Varying a minibinder against a bacterial anti-sigma factor antagonist

An arginine stood out at the binding site, a long, positively charged side chain on a loop between a valine and a methionine. It belonged to the target, a bacterial anti-sigma factor antagonist, and much of the surface around it was hydrophobic. Facing that surface was a helical minibinder of 74 residues. All the structures and binding effects described here were computed predictions, not measurements.

Target sequence: MELKIEKTDDVVVVTPVIEALDASNSKEFKSDISPVLMENKKVLFDMSNVKFVDSSGCGTLLSCLRQLNSEEGDLKLMGVQKAVQTLFELVRMHRIIEIFDSREEALDSFKA

Starting binder: GVEEVLEYIRREVRGFEGGALELARYILRLVEEALGQNLSQEERERVWAYGRFLIDALQVVAEYEKEIAEKANQ

This is the structural model for those sequences.
């Protein structure tokens, strides 16, 4: 799948060019993102294109976080749309992965 | 049917523990409240599908939290 990847300071920003992260594509997403997670400790997902996430999508995001945490890295999100934010709040995903409204806030959060 | 999915959700809710159980019960109440309204067949199907989807997502999150708690005790 198409991933836009850019690096700013020591943070890699990944923008999935998908409208949904769900059971139909979550394994492909994890497969495509894994090399990026292996090479970088500070990873920010720009979720601004994603309109829908299901339980498989949640599991995939947590799998990415688990992979980064195993090497003392971290995963943060930005650009989460209202419908997806509502899901995350209902299942308390927001307590596990930090979510930011802006790129600047997200990048600053990685600076300690 | 709707009653079969609702029974599935109720069974899955009973499998949660602690704070996750309280949240699972809250999600179940939201689903039951929505199904008590005057909905079309199509709307009812969307409500139960969303309820199942929330419970499944909560299970994924709860399993991750349990995993982290177990690692912290090692």
């Amino acid at each position: 799948m198409e991933l836009k990847i850019e690096k700013t300071d020591d943070v890699v920003v990944v923008t999935p060019v998908i409208e949904a992260l769900d059971a139909s594509n979550s394994k492909e997403f994890k497969s495509d993102i894994s090399p990026v997670l292996m090479e970088n400790k500070k990873v920010l997902f720009d979720m601004s294109n994603v309109k829908f996430v299901d339980s498989s999508g949640c599991g995939t995001l947590l799998s990415c976080l688990r992979q980064l945490n195993s090497e003392e890295g971290d995963l943060k999100l930005m650009g989460v749309q209202k419908a997806v934010q509502t899901l995350f709040e209902l299942v308390r995903m927001h307590r596990i992965i930090e979510i930011f409204d802006s790129r600047e806030e997200a990048l600053d959060s990685f600076k300690a | 049917g709707v009653e079969e999915v609702l029974e599935y959700i109720r069974r899955e809710v009973r499998g949660f523990e602690g704070g996750a159980l309280e949240l699972a019960r809250y999600i179940l109440r939201l689903v039951e409240e929505a199904l008590g309204q005057n909905l079309s067949q199509e709307e009812r199907e969307r409500v139960w599908a969303y309820g199942r989807f929330l419970i499944d997502a909560l299970q994924v999150v709860a399993e991750y939290e349990k995993e982290i708690a177990e690692k912290a005790n090692q």

In the starting model, the binder's third helix made most of the contacts, from F53 at one end of the site to Y64, E65 and E67 at the other. Its second helix placed L23 against the target's L90, V91 and that arginine, R92. Each step mutated the baseline, meaning the best design so far, and was compared with it.

With the first step, V to W at position 61, predicted binding weakened sharply. The valine, on the third helix, had rested against the target's V91, and the mutant could not be placed on the target with confidence. Tryptophan's double ring was probably too large for the space.

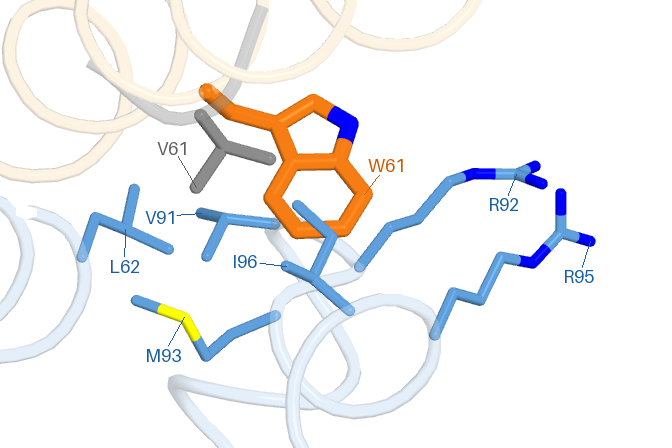
V to W at position 61, overlaid on the earlier pose, with the old side chain in gray, the new in orange and target residues including V91, R92 and M93 in blue. In every panel, a dashed line is a polar contact in that particular model; the text follows the consensus of the predictions, so the two can differ.

The next mutant, F to L at position 53 with Y to F at position 64, was classed as strongly reducing predicted affinity. The binder's F53 had lain against the target's F52, V53, D54 and L87, and its Y64 against L62, L65, R66 and I96. No reliable pose remained. One mutation removed a ring and the other a hydroxyl, and their effects could not be separated.

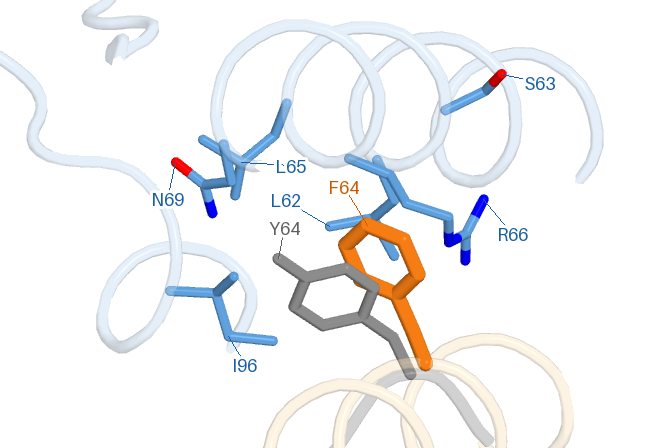
Y to F at position 64, overlaid on the earlier pose near the target's L62, L65, R66 and I96.

There was reason to expect that Y to K at position 64, with E to Q at position 67, made binding much weaker. The binder's E67 had formed a salt bridge with the target's R66, which Y64 also touched. Removing a negative charge and adding a positive one beside that arginine was plausibly unfavorable, as was losing the ring, but the mutant's placement was too uncertain to tell.

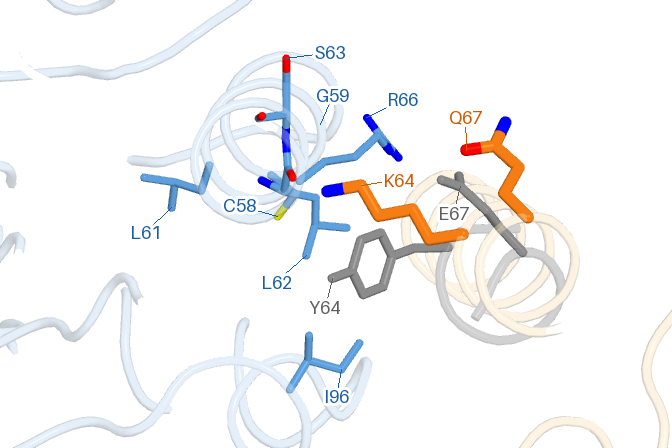
Y to K at position 64 and E to Q at position 67, overlaid on the earlier pose near the target's L62, R66 and I96.

With L to W at position 23, modelled binding held about steady, and the baseline kept its leucine. The tryptophan still touched the target's L90 and R92 but no longer V91. Meanwhile R92 gained packing from the binder's L58 and a salt bridge from its E65. This spot on the second helix seemed to have room for bulk without rewarding it.

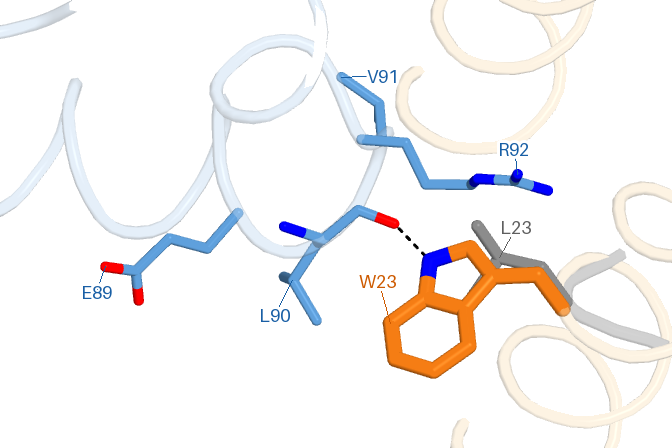
L to W at position 23, beside the target's E89, L90, V91 and R92.

The mutant combining L to H at position 58 and Y to W at position 64 ranked far lower in predicted affinity. The binder's L58 had touched the target's V91, while Y64 covered the patch around L62, and the new complex had no dependable arrangement. A polar histidine may have suited the valine poorly, or the larger ring may not have fitted.

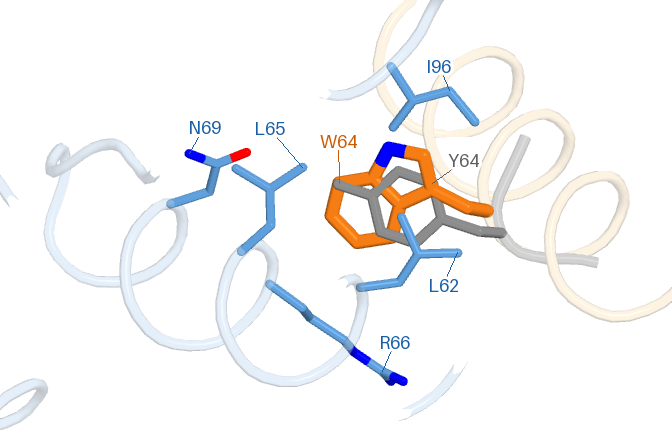
Y to W at position 64, with the target's L62, L65, R66 and I96.

E to M at position 65 was expected to make binding much weaker. The glutamate, on the third helix, had leaned on the target's I96, so a hydrophobic replacement might have seemed a natural match. Yet the mutant found no convincing pose, and the starting contacts did not explain why.

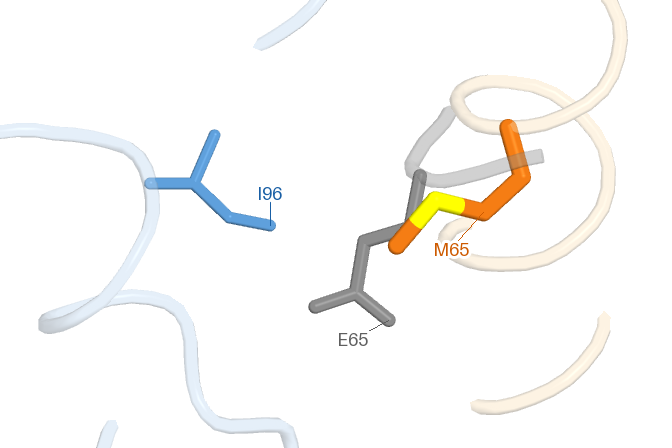
E to M at position 65, next to the target's I96.

With F to Y at position 53 and D to L at position 56, computed binding fell steeply. The first mutation added a hydroxyl to the ring lying by the target's F52 and L87. The second removed a charge from a residue that had only grazed the target's S55. Without a trustworthy pose, neither could be singled out, and the starting design remained the baseline.

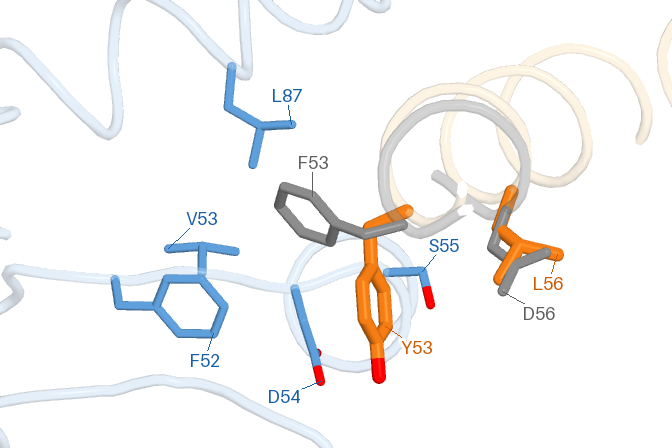
F to Y at position 53 and D to L at position 56, overlaid on the earlier pose near the target's F52, D54, S55 and L87.

The mutant with L to Q at position 23 was classed as greatly enhancing predicted affinity, and it became the baseline. Glutamine gave up leucine's contact with the target's V91, stayed against L90 and R92, and formed a hydrogen bond to the backbone of L90. The binder's L58 and E65 also engaged R92, through packing and a salt bridge. Tryptophan had brought those same neighboring contacts without a benefit, so the hydrogen bond was the likeliest source of the gain. An amide can satisfy an exposed backbone group, which leucine's side chain cannot do.

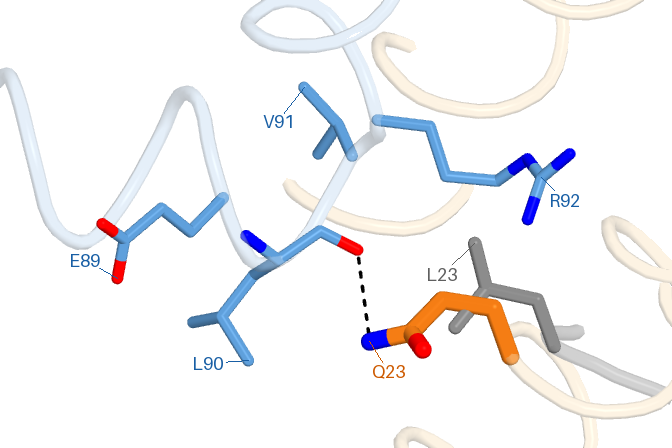
L to Q at position 23, beside the target's E89, L90, V91 and R92.

There was reason to expect that D to E at position 56 made binding neither stronger nor weaker. Both side chains only brushed the target's S55 from the third helix. The same charge on a slightly longer arm apparently mattered little there, and the aspartate stayed.

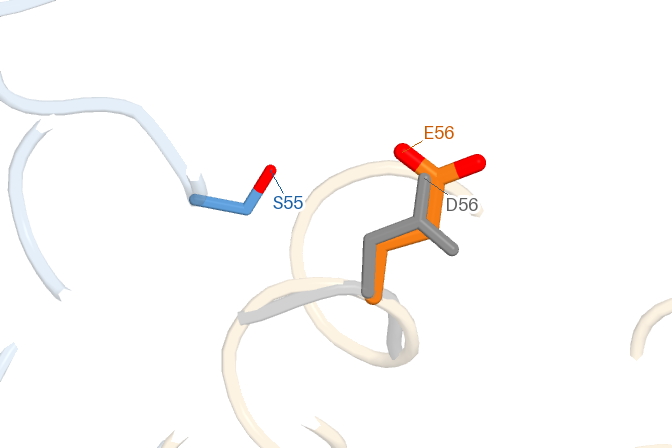
D to E at position 56, next to the target's S55.

With Q to K at position 23, predicted binding weakened. Lysine still lay against the target's L90 and R92, but the backbone hydrogen bond was gone. That loss was a likely cause, and a positive charge beside the arginine may have added to it. The baseline kept its glutamine.

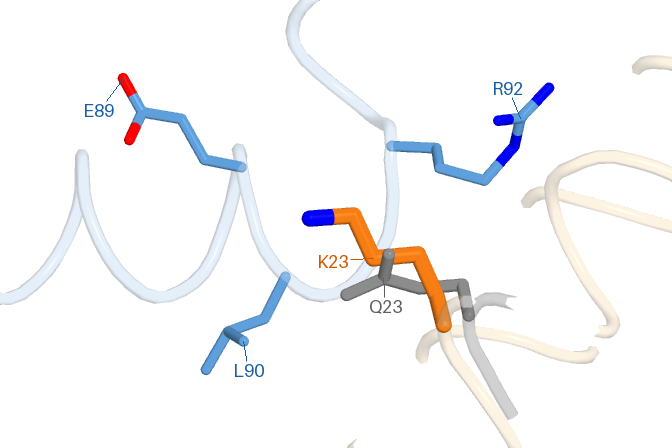
Q to K at position 23, with the target's E89, L90 and R92.

The mutant pairing G to P at position 19 with W to V at position 48 ranked higher in predicted affinity, and both mutations were carried forward. Position 19, on the second helix, only skimmed the target's R92 before and after. Position 48, on the third, had no lasting contact with the target in either form. The contacts therefore left the gain unexplained. Proline restricts a backbone that glycine leaves flexible, so an effect on the binder's own shape was possible, but neither mutation was tested alone.

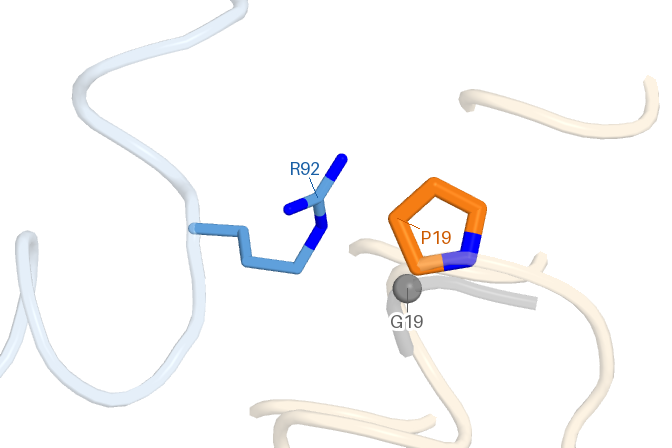
G to P at position 19, near the target's R92.

L to A at position 58 was expected to make binding weaker, and it was not kept. Leucine had spanned the target's V91 and R92, whereas alanine reached only V91. Arginine's long side chain offers a surface to pack against as well as a charge, and a methyl group was probably too short to use it.

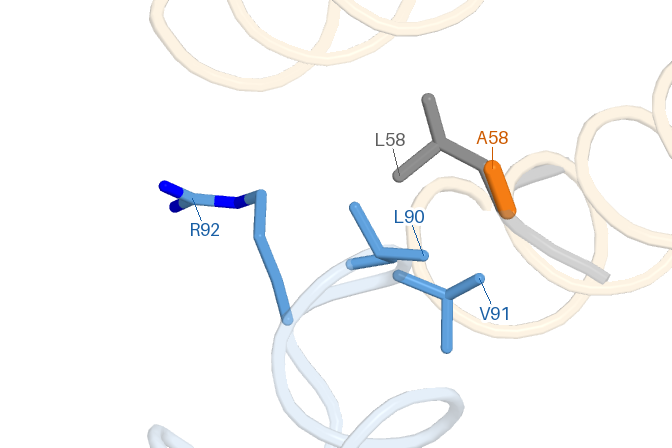
L to A at position 58, with the target's L90, V91 and R92.

With L to Y at position 58, modelled binding was about unchanged. Tyrosine reached both V91 and R92 on the target, and the binder's Q23 gained a hydrogen bond to R92. In exchange, packing was lost between the binder's Q23, A57 and V61 and the target's L90, V91 and R92, respectively. The gains and losses appeared to cancel, and leucine stayed in the baseline.

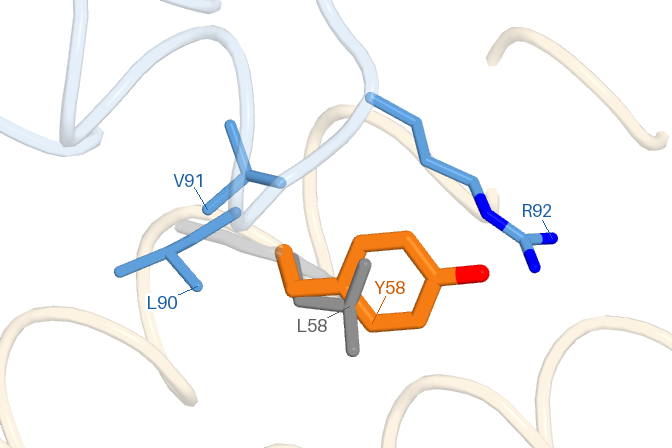
L to Y at position 58, with the target's L90, V91 and R92.

The mutant with F to T at position 53 was classed as enhancing predicted affinity, and it became the baseline. Threonine touched only the target's D54, giving up the ring's contacts with F52, V53 and L87. Nearby on the third helix, however, Y50 now met the target's L87, and L54 met both L87 and V91, although the binder's V61 lost its contact with V91. The smaller side chain may have let the helix settle more snugly against this hydrophobic stretch. A residue with extensive contacts, it seemed, could still be standing in its neighbors' way.

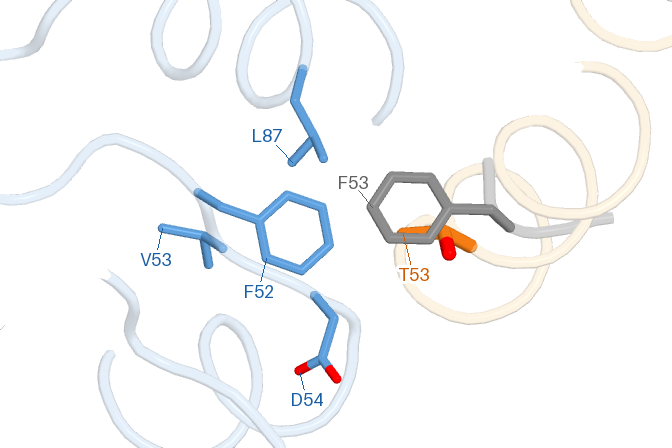
F to T at position 53, beside the target's F52, V53, D54 and L87.

There was reason to expect that Y to V at position 64 made binding far weaker. Valine kept the target's L62 and I96 within reach but lost L65 and R66. Distant contacts changed too. The binder's Q23 stopped packing against L90 and R92, and its Y26 left L90, while its R10 and V13 met L90 and its G18 backbone formed a hydrogen bond to R92. This suggested that the whole binder had shifted without the tyrosine to anchor it. The mutation was set aside.

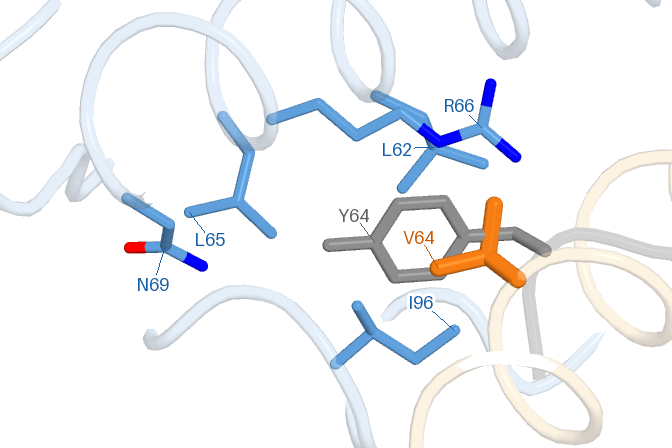
Y to V at position 64, with the target's L62, L65, R66 and I96.

With Q to V at position 23, computed binding weakened, and glutamine stayed. The short, nonpolar valine hardly reached the target's L90 and R92, and its side chain could not make the hydrogen bond. The binder's V61 regained the target's V91, but its Y50, L54 and L58 lost their respective contacts with L87, V91 and R92. Like the results for leucine, tryptophan and lysine, this pointed to the backbone hydrogen bond as what set glutamine apart.

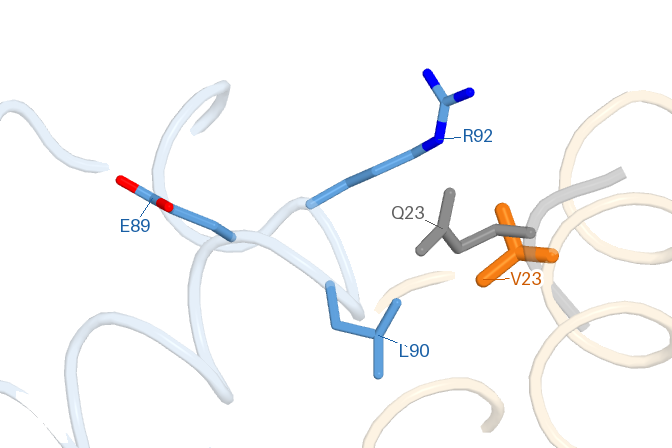
Q to V at position 23, with the target's E89, L90 and R92.

The best design overall carried G to P at position 19, L to Q at position 23, W to V at position 48 and F to T at position 53. It ranked far above the start in predicted binding, and its interface was modelled with confidence.

Final binder: GVEEVLEYIRREVRGFEGPALEQARYILRLVEEALGQNLSQEERERVVAYGRTLIDALQVVAEYEKEIAEKANQ

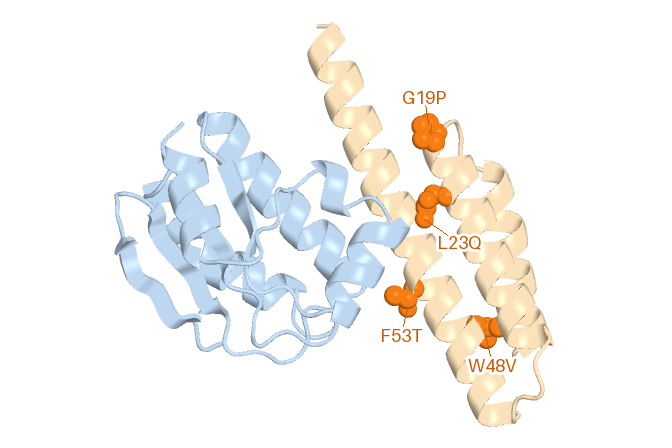
The whole final complex, with the target in pale blue, the binder in pale orange and the side chains that differ from the start as orange spheres.

Taken together, the predictions favored a binder that covered the target's hydrophobic stretch and met the polar groups beside it. The binder's Y26, Y50, L54, A57, L58 and V61 lay across the target's L87, L90, V91 and M93. Position 58 did best with a side chain long enough to reach R92, either leucine or tyrosine, while position 61 favored valine over tryptophan, and position 53 threonine over phenylalanine. Glutamine at position 23 supplied a hydrogen bond to the backbone of the target's L90. Tyrosine at position 64 covered the target's L62, L65, R66 and I96, and glutamates at positions 65 and 67 paired with its R92 and R66, although E67 was never mutated alone.

The predictions argued against a bulky ring at position 61, a short side chain at position 58 or 64, methionine in place of the glutamate at position 65, and any replacement at position 23 that gave up the hydrogen bond to the target's backbone.